The target is ribonuclease HII from Fibrobacterota.

Target sequence: MAALKKDNKSGVSLYTHDLALAKQYGAGIIGVDEAGRGPLAGPVVAAAVLLDLDKKIEGVNDSKKLSAQKRELLYDKITSEALAWGVGSASPKEIDKINILQATLLAMHRAIEKLKEPWKIALIDGNKTMPFIPSSRQLAIVDGDALSASIAAASIIAKVTRDRIMEEYHQKYPVYDFQSNKGYATEFHRSSIVEHGLCEIHRKSFCEVLVCQTRLPL

Starting minibinder: ELEELYDDGVLDAMISDDGSEYTLEVDDIFYRVLAEEDIDEARREFEEIIKYLSSKGLISEQVKFMLEDMFDLAVELVMDRKEEEERRRR

Here is the predicted structure of the unmutated complex.
């Protein structure tokens, strides 16, 4: 259950949210979020971040409200100043096999396993908790990346990490322009699928949705 | 600009016939975002429409995530464009 609803006008209100929870549950609050549930290609990526709540990082905000350039700058600050952070992913094959919701949970599990510091409570973006964490050690927060500094930091780490992965795949599969579209269903990406077919990182289950719904010749 | 996100008929394919009245509203939301018109209000309206369509089964979970990510891509395109314009002006 979310501790407070606040107007998201500054990063100070996001830190206030987490400081209040730290008073309630103790230090060791991590934020958890994912990126890339909707693309046609590439992994879903999750991040877990343990911030130092006494050392505010200016400008931490929902990754969706930041430009790519600001996200990269904040990524550098978060990874240098956080007490701990970790990333995990689930592959397109895993997404096709267990569906996107379960794959997202798997990516989050992997991200939390990468943390090198102990933690007490996980703040999870969304309305669902993770089955691998006791209910006493986690809190699902609807719109958490707009309310919690820790979740907002995780959203930035997940987004930048996933974007970099897609830029790497662009080098291997340049015809789809992954460096620009990051695997999302842009007009160019869809046209490239029609012309060249699918590559190994396409999510076949998602691409089938487009064929059934958009009448694309795949 | 809108073609950078999707081509003609994509929304009609993603949203079931029973929810097709929302296709124009979603198109208008994307247009307003790309025109840099009150993105915060556009996000609120978008989220309400997606929540409604999802709750009625008029879009699948996969389509819901596709649409949500398309909205975020539109916002990213606008923010990148604004920063490039600021850089050129100094």
């Amino acid at each position: 259950m979310a501790a407070l609803k606040k107007d998201n006008k500054s990063g100070v209100s996001l830190y206030t949210h987490d400081l209040a929870l730290a008073k309630q549950y103790g230090a060791g609050i991590i934020g958890v979020d994912e990126a890339g549930r909707g693309p046609l290609a590439g992994p879903v990526v999750a991040a877990a971040v343990l911030l130092d709540l006494d050392k505010k990082i200016e400008g931490v905000n929902d990754s969706k409200k930041l430009s790519a350039q600001k996200r990269e700058l904040l990524y550098d600050k978060i990874t240098s100043e956080a007490l701990a952070w970790g990333v995990g992913s689930a592959s397109p094959k895993e997404i096709d096999k267990i569906n996107i919701l379960q794959a997202t949970l798997l990516a989050m599990h992997r991200a939390i396993e990468k943390l090198k510091e102990p933690w007490k409570i996980a703040l999870i973006d969304g309305n669902k908790t993770m089955p691998f964490i006791p209910s006493s050690r986690q809190l699902a927060i609807v719109d958490g990346d707009a309310l919690s500094a820790s979740i907002a930091a995780a959203s930035i780490i997940a987004k930048v990490t996933r974007d970099r992965i897609m830029e790497e795949y662009h080098q291997k599969y340049p015809v789809y322009d992954f460096q620009s579209n990051k695997g999302y269903a842009t007009e160019f990406h869809r046209s490239s699928i029609v012309e060249h077919g699918l590559c190994e990182i396409h999510r076949k289950s998602f691409c089938e949705v487009l064929v059934c719904q958009t009448r694309l010749p795949l | 600009e809108l073609e950078e996100l999707y081509d003609d008929g994509v929304l009609d394919a993603m949203i079931s016939d029973d929810g097709s009245e929302y296709t124009l509203e979603v198109d208008d939301i994307f247009y307003r975002v790309l025109a840099e018109e009150d993105i915060d209000e556009a996000r609120r309206e978008f989220e309400e429409i997606i929540k409604y369509l999802s709750s009625k089964g008029l879009i699948s979970e996969q389509v819901k995530f596709m649409l949500e990510d398309m909205f975020d891509l539109a916002v990213e395109l606008v923010m990148d464009r604004k920063e490039e314009e600021e850089r050129r002006r100094r």

Every structure and every effect on binding described here is predicted by computation, not measured.

Q: What happens when the binder takes Arg43→Asp in helix 3, with Phe65→Thr and Glu83→Thr in helix 4?

A: The replacements are predicted to destabilize the complex, so the starting design remains the parent sequence. Originally, Phe65 rests against the target's Arg37, Ile100 and Leu101, Glu83 hydrogen-bonds to its Ser67, and Arg43 grazes its Lys64. The variant cannot be placed reliably, and no single replacement can be blamed.

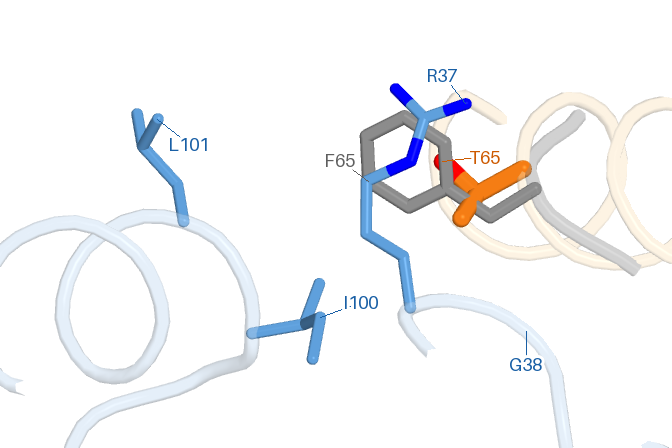
Phe65→Thr, with the old side chain gray, the new one orange, and target Arg37, Gly38, Ile100 and Leu101 blue. Here and below, any dashes link polar atoms that lie close in one sampled model; the text follows the consensus of the predictions, so the two can differ.

Q: What about Asp80→Tyr alone, in helix 4?

A: Strong destabilization is predicted, and Asp80 stays. It hydrogen-bonds to the backbone of target Ala68, where a bulky ring may fit poorly, though the variant's position is too uncertain to tell.

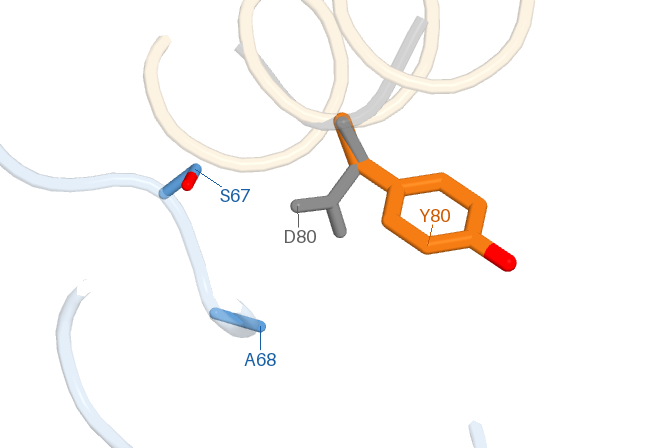
Asp80→Tyr, laid onto the earlier pose, beside target Ser67 and Ala68.

Q: How do Glu3→Ile in the opening loop, Ala13→Val in helix 1 and Val63→Ala in helix 4 fare?

A: Predicted stability is about the same, and none is kept. Val13 retains alanine's contact with target Gln213 and adds Leu210, while positions 3 and 63 give up faint contacts with target Glu187 and Val209.

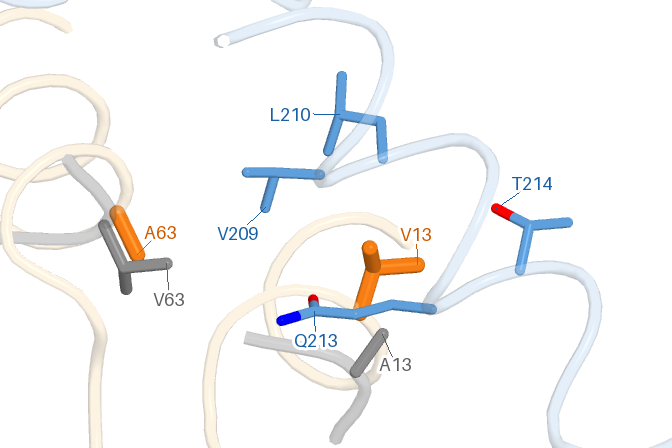
Ala13→Val and Val63→Ala near target Val209, Leu210, Gln213 and Thr214.

Q: Suppose helix 4 takes Gln62→Asp, Asp69→Asn and Glu83→Met?

A: This set is predicted to destabilize the complex greatly and is dropped. In the parent sequence, Gln62 meets target Phe206, while Asp69 touches target Tyr184 and hydrogen-bonds to the Gly38 backbone. Neutral asparagine may hold that backbone less well, and methionine is a poor partner for target Ser67, but no dependable pose emerges to test either idea.

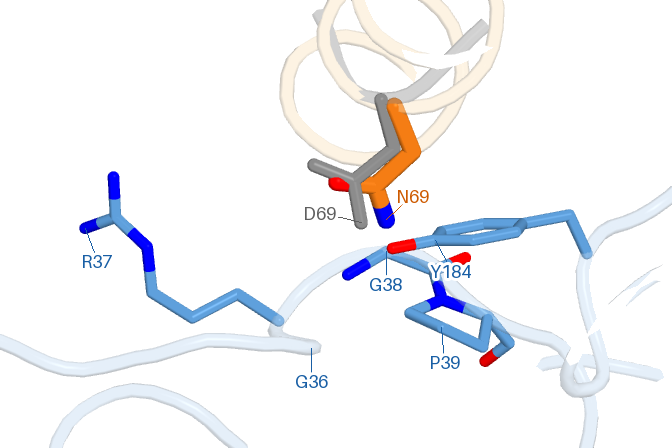
Asp69→Asn, laid onto the earlier pose, near target Arg37, Gly38 and Tyr184.

Q: What follows from Asp7→Gln in the opening loop, plus Asp72→Gln and Arg87→Phe in helix 4?

A: The round is predicted to be roughly neutral, so the parent sequence stands. Position 7 loses its salt bridge to target Arg190, and position 87 its hydrogen bond to target Gln69. Gains may offset this: Gln72 bonds to the backbone of target Lys64, and binder Leu5 and Met70 reach target Thr186 and Ala185.

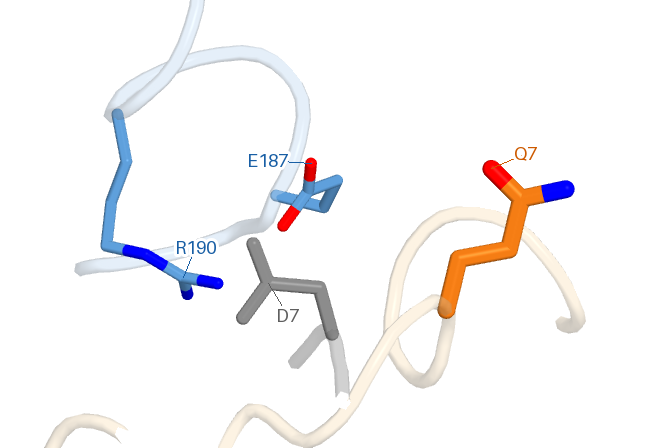
Asp7→Gln beside target Glu187 and Arg190.

Q: And Glu3→His and Asp7→Asn, together with Glu83→Arg?

A: They are predicted to destabilize the complex and are discarded. All remove acids, including the partners of target Arg190 and Ser67. Arginine might also be unwelcome near target Lys65 and Lys70, but how this variant sits is unresolved.

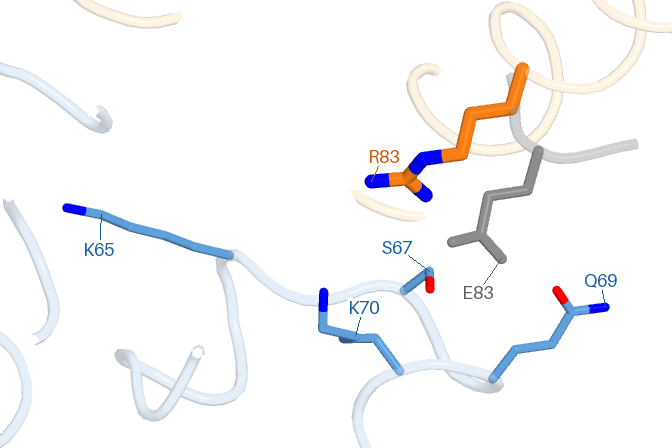
Glu83→Arg near target Lys65, Ser67, Gln69 and Lys70.

Q: What does Glu83→Asp do by itself?

A: It is predicted to stabilize the complex and enters the parent sequence. Both acids touch and hydrogen-bond to target Ser67, so the contacts do not explain the gain. Perhaps the shorter side chain gives up less freedom in making the same bond.

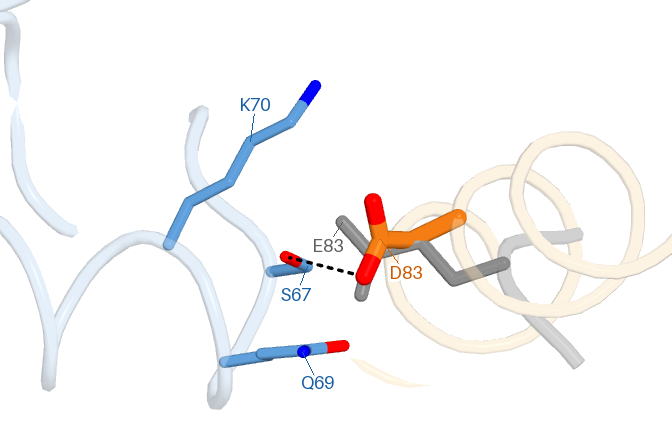
Glu83→Asp near target Ser67, Gln69 and Lys70.

Q: What comes of Gly9→Asp and Val10→Leu in helix 1, with Gln62→Met in helix 4?

A: Stabilization is predicted, and all three are carried forward. Met62 keeps the contact with target Phe206 and adds Val209, a hydrophobic pair that plausibly suits methionine. Leu10 lies against target Arg190 as valine did, position 9 still has no steady partner, and binder Glu76 loses a salt bridge to target Lys159. The credit belongs to the set.

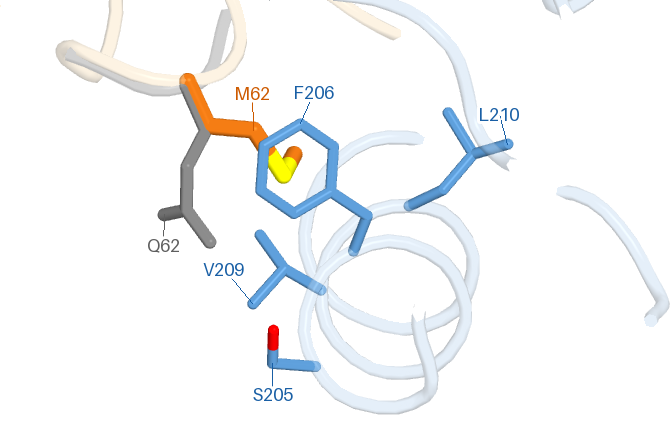
Gln62→Met near target Ser205, Phe206, Val209 and Leu210.

Q: How about Met14→Leu, Val26→Leu and Leu73→Phe, in helices 1, 2 and 4?

A: Together they are predicted to stabilize the complex, giving a new parent sequence. Where Leu73 meets only target Tyr184, the broader Phe73 also covers Asn181 and Thr186. Position 14 trades a glancing touch on target Gln213 for packing against Leu210, while position 26 stays off the interface.

Elsewhere, binder Glu76 regains target Lys159 and binder Leu5 reaches target Thr186, but binder Asp40 and Arg43 let go of target Lys65 and Lys64. Fuller packing is a likely explanation, though no replacement is tested alone.

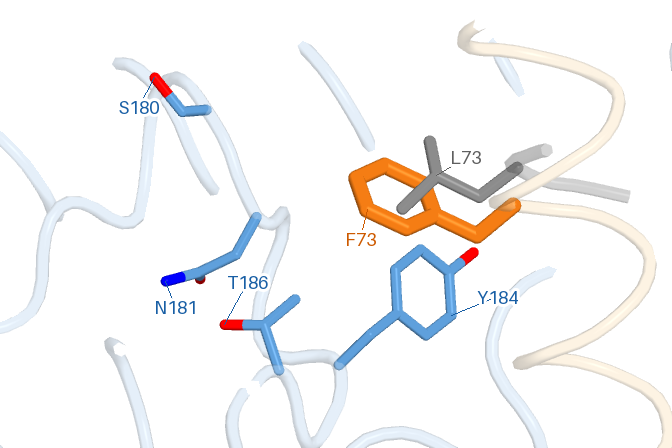
Leu73→Phe near target Ser180, Asn181, Tyr184 and Thr186.

Q: Where does Leu5→Gln, in the opening loop, lead?

A: Predicted stability hardly moves, and leucine stays. Glutamine still touches target Thr186, and losing the backbone-to-backbone hydrogen bond with target Glu187 seems to cost little.

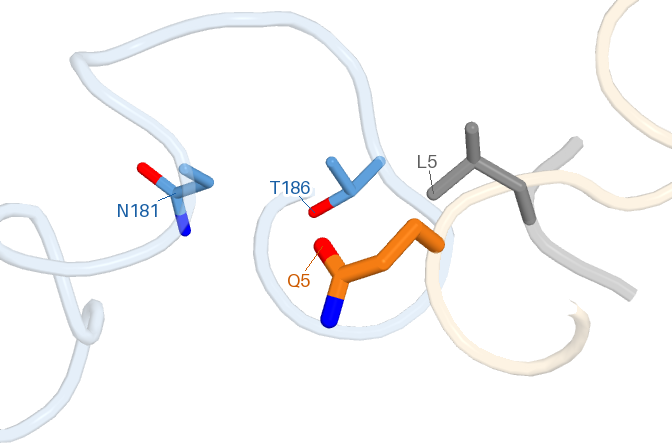
Leu5→Gln beside target Asn181 and Thr186.

Q: What is the effect of Glu76→Trp in helix 4?

A: It is predicted to destabilize the complex and is set aside. Glu76 forms salt bridges with target Arg71 and Lys159, despite the like charge of target Asp163 nearby. Tryptophan touches both basic residues, plus target Lys64 and Tyr184, and hydrogen-bonds to the Ser63 backbone. Wider contact apparently cannot make up for lost charge pairing.

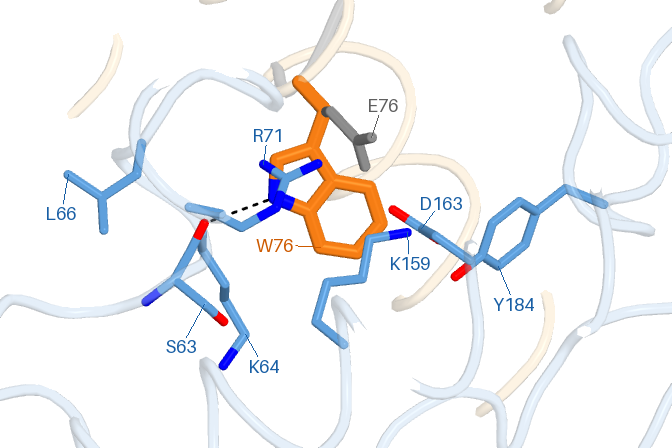
Glu76→Trp among target Ser63, Lys64, Arg71, Lys159, Asp163 and Tyr184.

Q: What if helix 2 takes Leu24→Glu?

A: No appreciable change is predicted, and the parent sequence is retained. Neither residue engages the target steadily, although binder Leu5 and Met66 slip away from target Thr186 and Gly38.

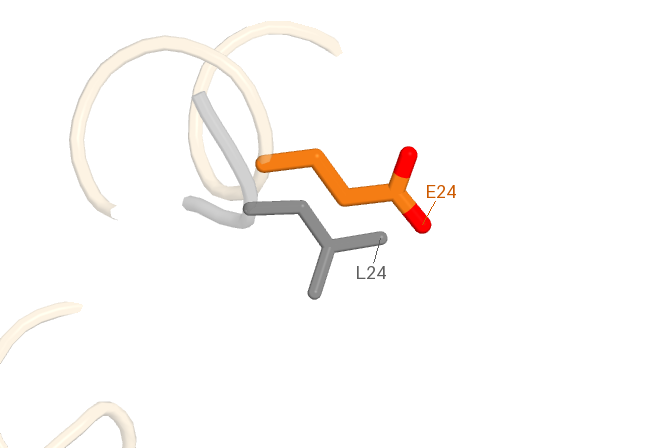
Leu24→Glu, with no target residue close enough to draw.

Q: How does the complex respond to Tyr6→Phe in the opening loop?

A: It is predicted to be about as stable, and tyrosine remains. Without the hydroxyl, the ring no longer settles against target Ala185 and Thr186, which suggests those contacts contribute little.

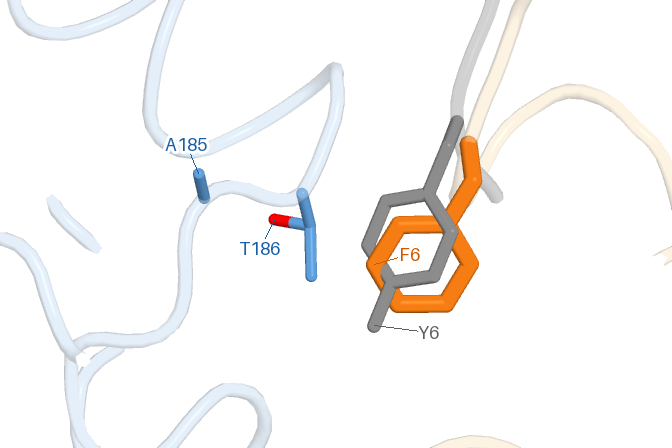
Tyr6→Phe beside target Ala185 and Thr186.

Q: What do Tyr6→His, Phe65→Asp and Glu76→Ile do together?

A: The prediction is a large destabilization, and the set is rejected. The binder adopts a different pose, with no steady target contact at His6 or Asp65. Ile76 meets target Ile98 and Leu106 in place of Arg71 and Lys159. Losing both hydrophobic packing and salt bridges may undo the original arrangement.

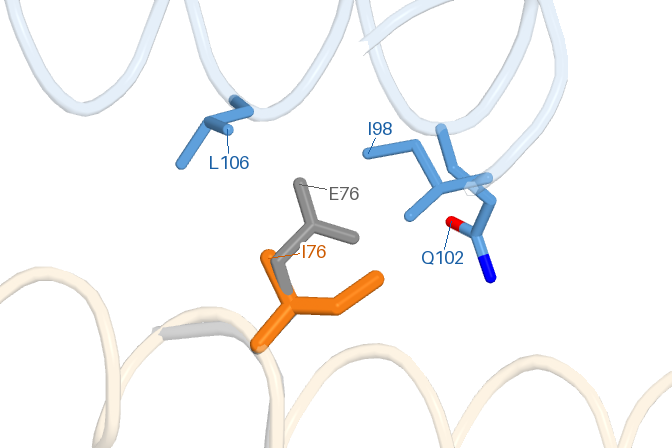
Glu76→Ile near target Ile98, Gln102 and Leu106, with the old binder laid onto the new pose.

Q: And Phe65→Gln on its own?

A: This replacement is predicted to destabilize the complex, so phenylalanine stays. The ring lies against target Arg37 and Ile100. Glutamine keeps Arg37 and hydrogen-bonds to it but loses Ile100, while binder Leu5 and Phe73 lose target Thr186. Nonpolar bulk appears to be worth more here than the added bond.

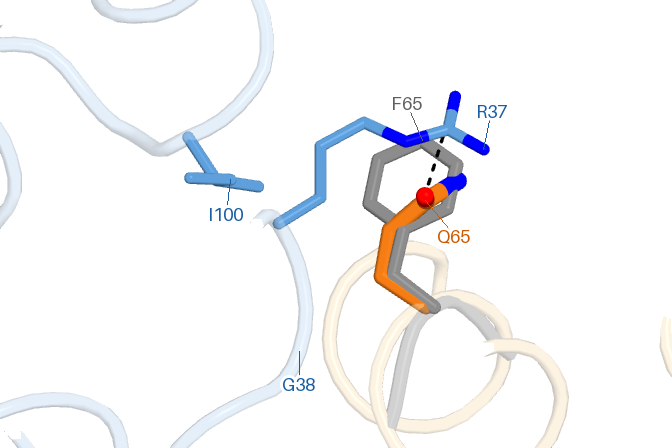
Phe65→Gln near target Arg37, Gly38 and Ile100.

Q: What does Asp9→Glu do in helix 1?

A: Predicted stability is essentially unchanged, and aspartate is kept. It has no steady partner, and the longer glutamate only brushes target Thr214.

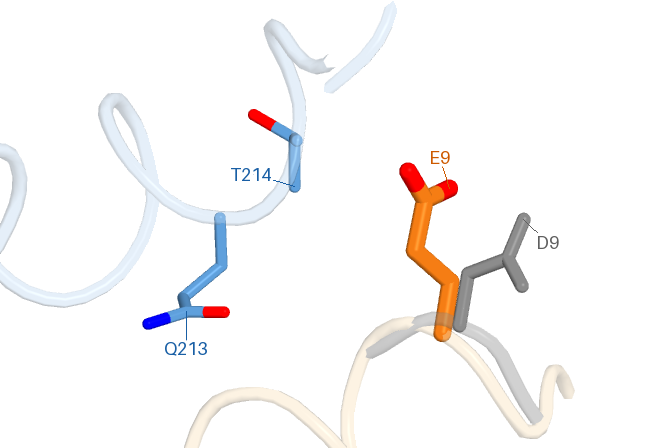
Asp9→Glu near target Gln213 and Thr214.

The best design carries Gly9→Asp, Val10→Leu, Met14→Leu, Val26→Leu, Gln62→Met, Leu73→Phe and Glu83→Asp. Together these are predicted to stabilize the complex greatly relative to the start, with a confidently modelled interface.

Final sequence: ELEELYDDDLLDALISDDGSEYTLELDDIFYRVLAEEDIDEARREFEEIIKYLSSKGLISEMVKFMLEDMFDFAVELVMDRKDEEERRRR

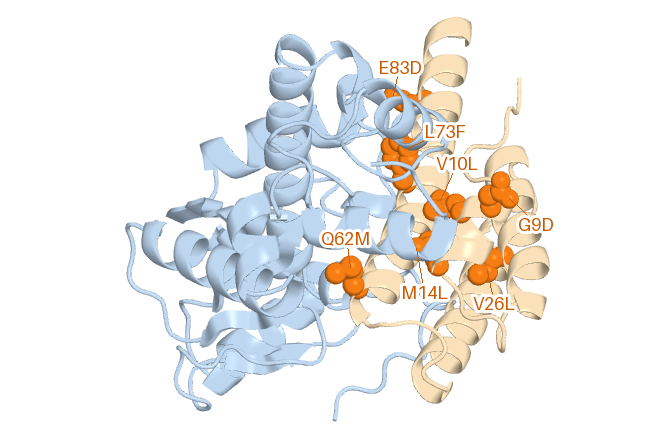
The whole final complex, with the target pale blue, the binder pale orange and side chains that differ from the start as orange spheres.

The predictions favor a binder whose helix 4 offers both nonpolar bulk and well-placed acids. Phe65 covers target Arg37 and Ile100. Met62 against target Phe206, Phe73 against target Tyr184 and, from helix 1, Leu14 against target Leu210 also appear suitable, though each is supported only as part of a group.

Among the acids, the predictions favor Glu76 for target Arg71 and Lys159, Asp80 for the backbone of target Ala68, and aspartate over glutamate at 83 for target Ser67. Binder Asp69 bonds to the backbone of target Arg37 and Gly38, but is never tested alone. The replacements to avoid are large aromatics at binder positions 76 and 80 and polar side chains at 65, even where they bring a new hydrogen bond.